The binder covers a surface of the YgiT-type zinc finger domain-containing protein from Lentisphaerota that runs from a polar, cysteine-bearing loop near the N-terminus, across several strands, to a helix. The binder is a nanobody, and residues are numbered sequentially along each chain, not by an antibody scheme. All structures and outcomes here are computed predictions, untested by experiment.

Target: MICDNCGKNRAFKRKMTHSYGKGKNLVLIENIPVIDCPDCGEQVLTSDTLKEIENIRKGGDKQLKQRFIPVAQFA

Starting binder: QVQLQESGGGLVQAGGSLRLSCAASERISSFARIGWFRQAPGREREFLAQIEISTGSTYYAESVKDRTTISRDNAKNTVYLEMNNLNADDTGIYFCAAYQDVGGGWGIKVAYWGQGTQVTVSS

The predicted pose of the binder on its target:
Amino acid sequence: MICDNCGKNRAFKRKMTHSYGKGKNLVLIENIPVIDCPDCGEQVLTSDTLKEIENIRKGGDKQLKQRFIPVAQFA
Amino acid sequence: QVQLQESGGGLVQAGGSLRLSCAASERISSFARIGWFRQAPGREREFLAQIEISTGSTYYAESVKDRTTISRDNAKNTVYLEMNNLNADDTGIYFCAAYQDVGGGWGIKVAYWGQGTQVTVSS
């Protein structure tokens, strides 16, 4: 697809995971749809996707799934 | 919520000019860049021009750069597209899009799109 930043026909849709918070307050959001251009490095969300992310961050919808995640730490 | 409204479309004779406006619902200084695009029926959306808001730097698609100008008026929260020497291949829906940094360490932008304005070039 056409890249909105550089105009080349090299952009593509992919899924990403993003985290926010730390420690006990860490939240992961998986399967975020983004448009990525390998030629210029631009990454773009739709405004609808951003609204969904913000709603999740405000806790305005549903309980989040809980998972046990092993943690390694350097001293 | 950010809203963009295009205006200035309509019927234009071949050889004529178009002059479109993209009005933003918030100060355009909040965006990294604003661009113009078009889409003809049955074709992919085509990039035309963009302007970086903080610097005023412009970039144009090679196919139209000889006859196209993008500009801004920060006081009016508006970005303009002017294109001269129109022909039938310029017929389509013209869109503006504004790109804003998401913030929060994402290193990524969100795009806001206008609804588009129709431009029809007659012979």

## Tyr99Phe

The binder's Tyr99, in CDR3, lies against target Asp4 and Val44 and hydrogen-bonds to Asp4. Suppose it becomes phenylalanine: what happens to binding?

Result: It is predicted to improve, and Phe99 is carried forward. The ring keeps both contacts without the hydrogen bond. Binder Gln50 gains a hydrogen bond to target Asn5, and binder Trp113 meets Asp4, which may compensate.

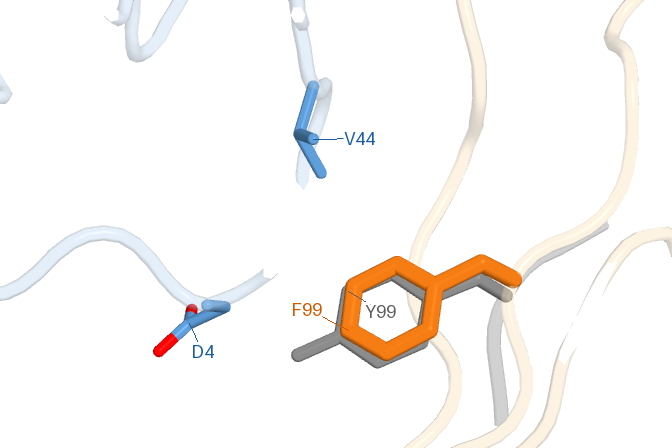
Tyr99Phe beside target Asp4 and Val44, with the old side chain gray, the new one orange and target residues blue. Each close-up shows one of several predicted models, with close polar atoms joined by dashes; some don't hold up in repeat predictions, and the text doesn't count them.

## Gly105Ala

Gly105, in CDR3, only grazes target His18. Does alanine improve on the best design so far?

Result: No, the prediction is a step backward. Alanine makes no closer contact, and binder Ile108 leaves target Val34 and takes over target Met16 from binder Trp106. The loop may prefer glycine's flexibility.

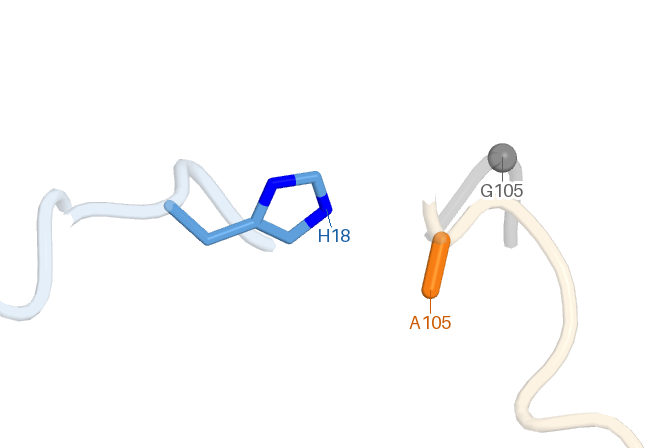
Gly105Ala beside target His18.

## Gln100Arg

Gln100, also in CDR3, has no lasting contact with the target. Is arginine likely to hurt the interaction?

Result: No, it is predicted to help, and Arg100 stays. It makes no lasting contact either. The neighboring contacts shift just as they do with Gly105Ala, so they do not explain the gain.

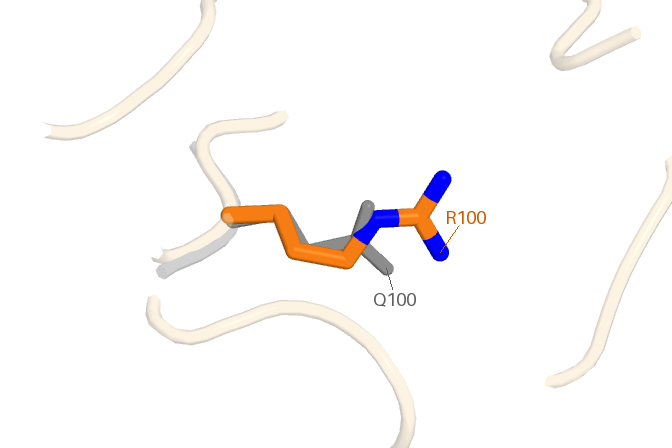
Gln100Arg, with no target residue near enough to draw.

## Gln50Ser

Gln50, in CDR2, hydrogen-bonds to both the backbone and side chain of target Asn5. What would serine do to binding?

Result: It is predicted to weaken greatly. Both bonds disappear, probably because serine, though polar, is too short to reach.

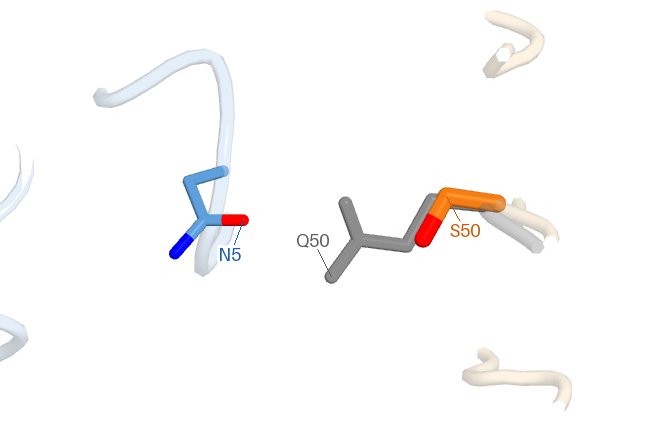
Gln50Ser beside target Asn5.

## Ile108Tyr

Ile108, in CDR3, nestles against target Met16, Gln43, Val44 and Leu45. Is tyrosine an improvement?

Result: No, it is a large predicted setback. The ring touches target Met16, Val34 and Gln43 but loses Val44 and Leu45. Binder Val102 and Val110 also lose Leu45, suggesting that the bulk pries this hydrophobic cluster apart.

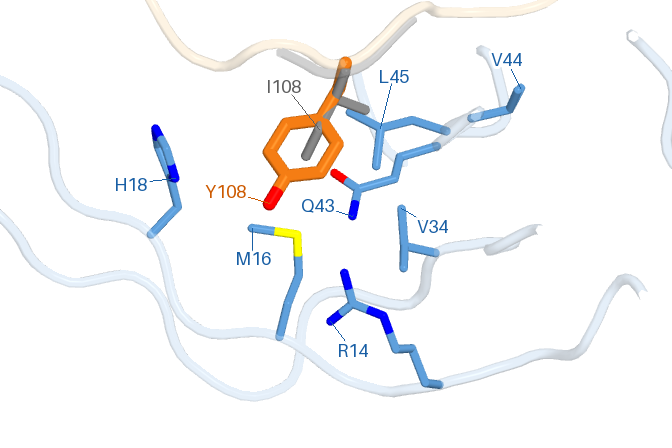
Ile108Tyr among target Met16, Val34, Gln43, Val44 and Leu45.

## Lys109Asp

Lys109, in CDR3, forms a salt bridge with target Glu42 and backbone hydrogen bonds with target Gln43 and Leu45. Does aspartate hurt?

Result: Yes, badly, by prediction. The backbone bonds survive, but a negative charge now sits beside Glu42, likely turning attraction into repulsion.

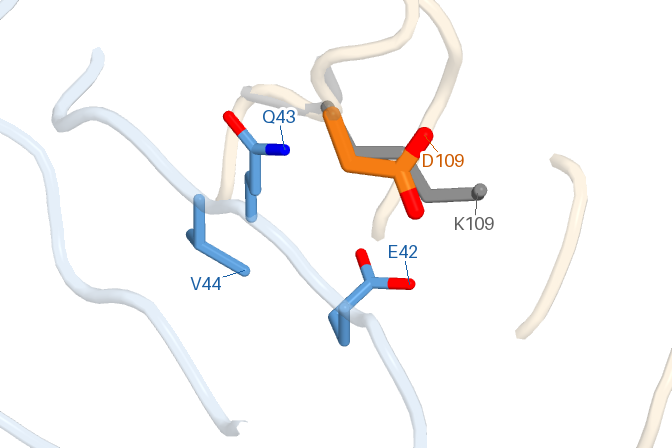
Lys109Asp beside target Glu42, Gln43 and Val44.

## Ala111Ile

Ala111, in CDR3, makes a backbone hydrogen bond with target Leu45. Suppose isoleucine takes its place: how does binding respond?

Result: It is expected to weaken. Isoleucine keeps the bond and adds contacts with target Asp4 and Val44. However, binder Arg33 loses its hydrogen bond to the Asp4 backbone, and binder Gln50 loses one to target Asn5. The extra bulk seems to disturb this polar network.

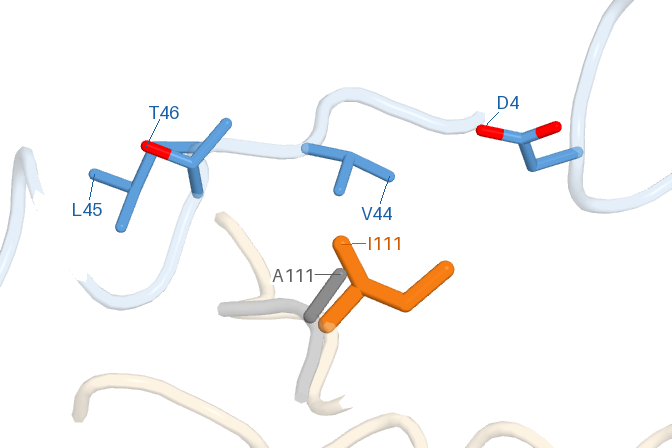
Ala111Ile beside target Asp4, Val44, Leu45 and Thr46.

## Ile108Val

Ile108 still rests on target Met16, Gln43, Val44 and Leu45. Does valine beat the best design so far?

Result: Yes, it is a predicted improvement, and Val108 is kept. Valine holds the same partners, while binder Trp106 gains Met16 and Leu45. One carbon fewer apparently lets the tryptophan settle in, consistent with a crowded site that resists tyrosine.

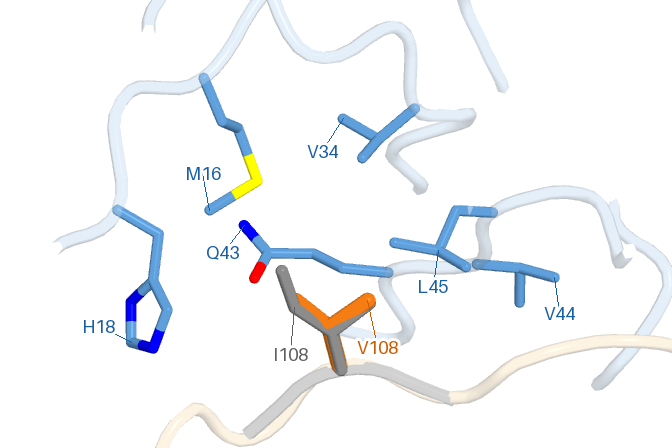
Ile108Val among target Met16, Gln43, Val44 and Leu45.

## Ser54Arg

Ser54, in CDR2, makes no persistent contact with the target. Is arginine likely to do harm?

Result: No, predicted binding stays about the same, and serine remains. Arginine finds no partner either, so its charge probably contributes little here.

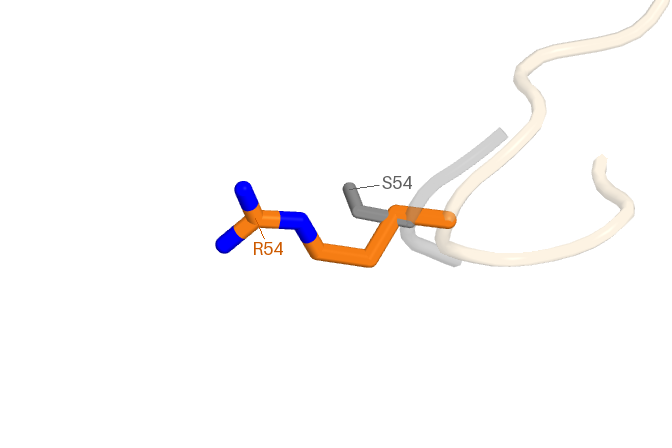
Ser54Arg, with no target residue within drawing range.

## Val102Trp

Val102, in CDR3, touches target Leu45 and Leu50. What happens to binding with tryptophan here?

Result: It is predicted to fall sharply. Tryptophan keeps Leu50 and reaches target Ile53 but gives up Leu45. Binder Trp106 also loses Leu45, and binder Val108 loses target Val44. The large ring probably displaces its neighbors.

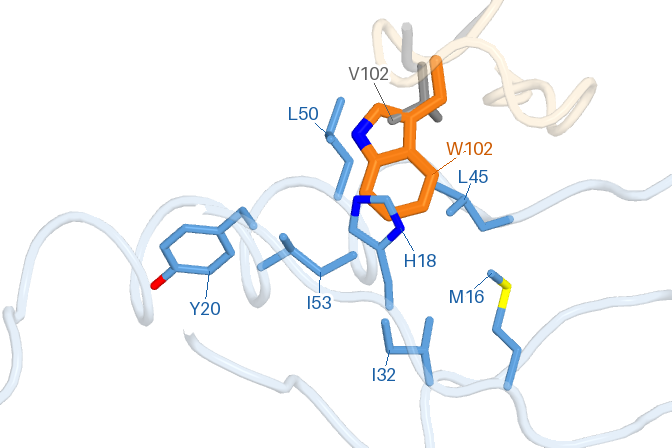
Val102Trp near target Leu45, Leu50 and Ile53.

## Arg33Gly

Arg33, in CDR1, hydrogen-bonds to target Asn5 and the Asp4 backbone, leans on Asn5, and forms a salt bridge with target Glu42. Is glycine a step forward?

Result: No, it is predicted to be far worse. The variant has no reliable modelled arrangement on the target, so its contacts are unknown. Losing a side chain that links loop and strand is a plausible cause.

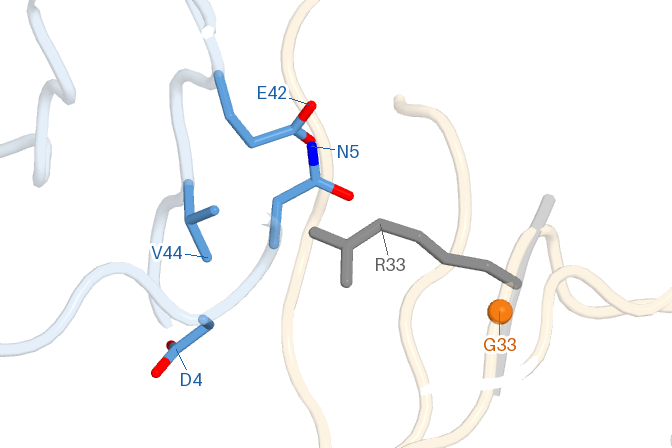
Arg33Gly with target Asp4, Asn5, Glu42 and Val44.

## Arg33Ser

Serine, unlike glycine, offers a hydroxyl in place of Arg33's links to target Asp4, Asn5 and Glu42. Does this variant hurt the interaction?

Result: Yes, the predicted loss is large. Serine only brushes Asn5, while binder Tyr59 lets go of target Cys6 and binder Val102 of target Leu45. Together, the two variants suggest that arginine's reach and charge both matter.

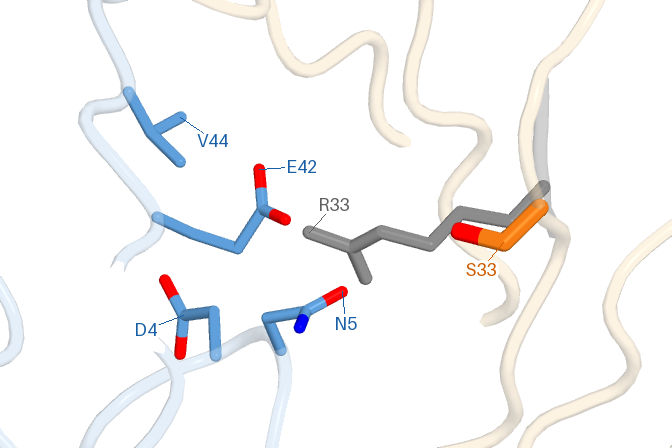
Arg33Ser with target Asp4, Asn5, Glu42 and Val44.

## Tyr112Leu

Tyr112, at the end of CDR3, rests on Ser47 in the target's helix. Suppose it becomes leucine: what follows?

Result: Predicted binding weakens greatly. Leucine hardly reaches Ser47. A broad ring may cover this spot better, though one contact does not fully explain so large a drop.

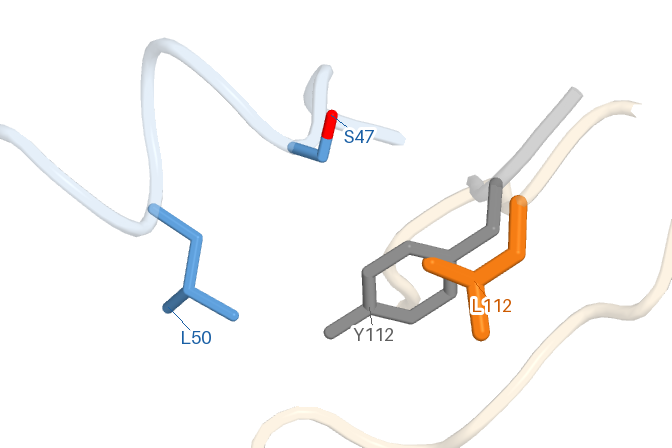
Tyr112Leu beside target Ser47 and Leu50.

## Phe99Tyr

Phe99 lies against target Asp4 and Val44. Does restoring tyrosine improve on the best design so far?

Result: No, the two are predicted to be roughly equal, and Phe99 stays. The hydrogen bond to Asp4 returns, but binder Arg33, Arg45 and Trp113 lose their interactions with that residue, perhaps an even trade. Phenylalanine's earlier advantage thus seems to depend on the rest of the binder.

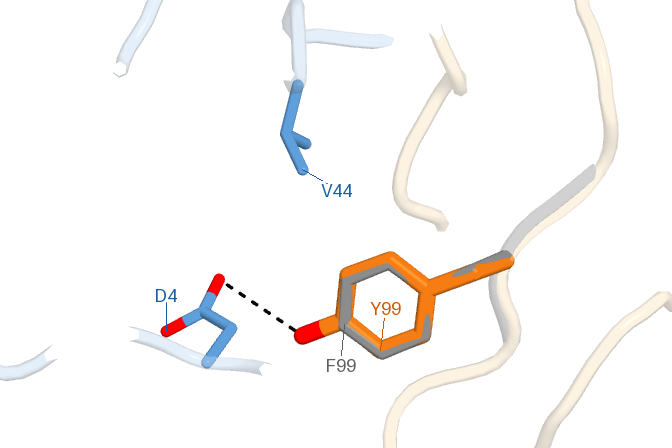
Phe99Tyr beside target Asp4 and Val44.

## Trp106Tyr

Trp106, in CDR3, contacts target Met16, His18, Ile32, Leu45 and Ile53 and hydrogen-bonds to His18. Is tyrosine likely to hurt?

Result: Yes, severely, according to the prediction. Tyrosine keeps no stable target contact, and binder Val108 loses target Val44. This patch appears to need the indole's broad face and its NH donor.

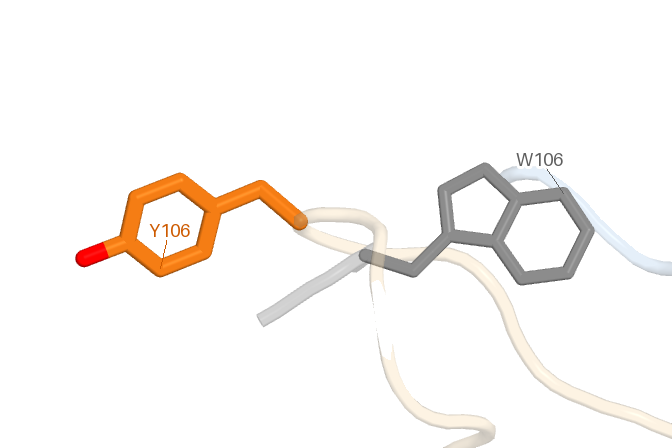
Trp106Tyr, with the old binder laid onto the new pose and no target residue close enough to draw.

## Ala111Gly

Ala111 holds target Leu45 through a backbone hydrogen bond. What would glycine do to binding?

Result: Little change is predicted, and alanine is retained. The backbone bond persists, although binder Arg45 loses its salt bridge to target Asp4. Given the isoleucine result, this position seems to need its backbone and little bulk.

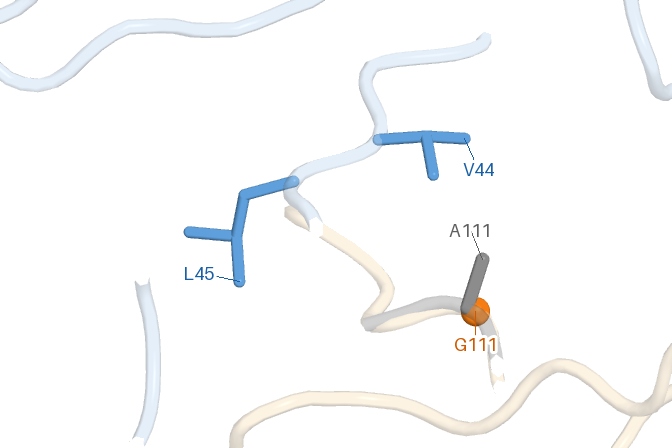
Ala111Gly beside target Val44 and Leu45.

## Val110Met

Val110, in CDR3, sits against target Leu45, Ser47 and Leu50. Is methionine an improvement?

Result: No, it is predicted to be much worse, and its placement on the target is too uncertain to assign contacts. A compact, branched side chain may suit this strand-like stretch better than a long, flexible one.

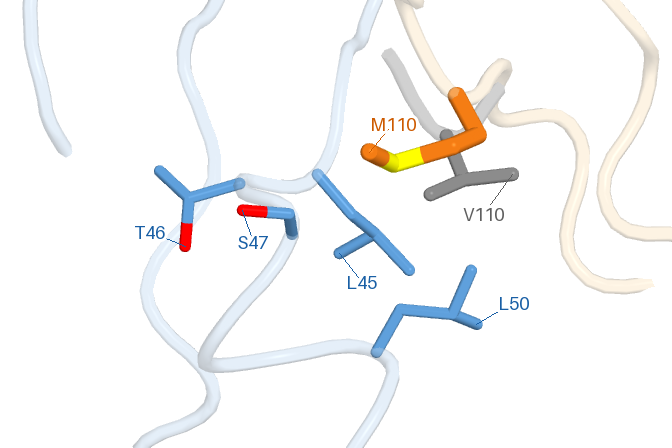
Val110Met with target Leu45, Thr46, Ser47 and Leu50.

## What the predictions favor

The best design overall is Tyr99Phe + Gln100Arg + Ile108Val. It is predicted to bind far better than the starting nanobody, with a confidently modelled interface.

Final binder: QVQLQESGGGLVQAGGSLRLSCAASERISSFARIGWFRQAPGREREFLAQIEISTGSTYYAESVKDRTTISRDNAKNTVYLEMNNLNADDTGIYFCAAFRDVGGGWGVKVAYWGQGTQVTVSS

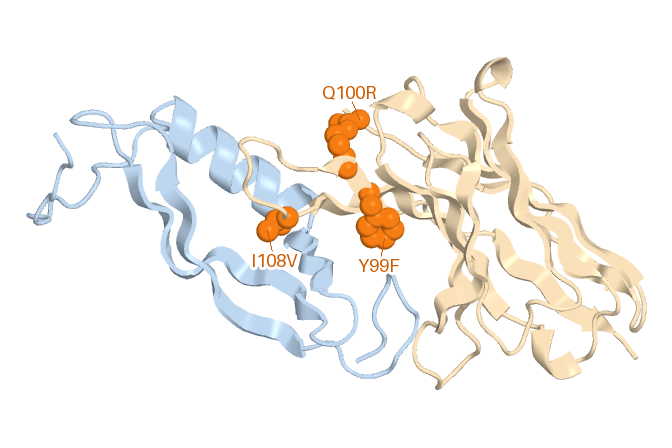
The whole final complex, with the target pale blue, the binder pale orange and the substituted side chains as orange spheres.

On the target's hydrophobic patch around Met16, Leu45 and Leu50, the predictions favor one large ring, binder Trp106, supported by compact valines at binder positions 102, 108 and 110. Binder Lys109 and Ala111 pair with the target strand through their backbones, and binder Tyr112 covers target Ser47.

At target Asp4, Asn5 and Glu42, they favor long polar side chains from the binder: Arg33 and Lys109 for positive charge, and Gln50 for hydrogen bonds. Either phenylalanine or tyrosine serves at binder position 99 in the final design, and Arg100 helps for reasons the contacts leave open.

The changes to avoid in the binder are added bulk at 102, 105, 108, 110 or 111, short side chains at 33 or 50, a negative charge facing target Glu42, and smaller replacements for Trp106 or Tyr112.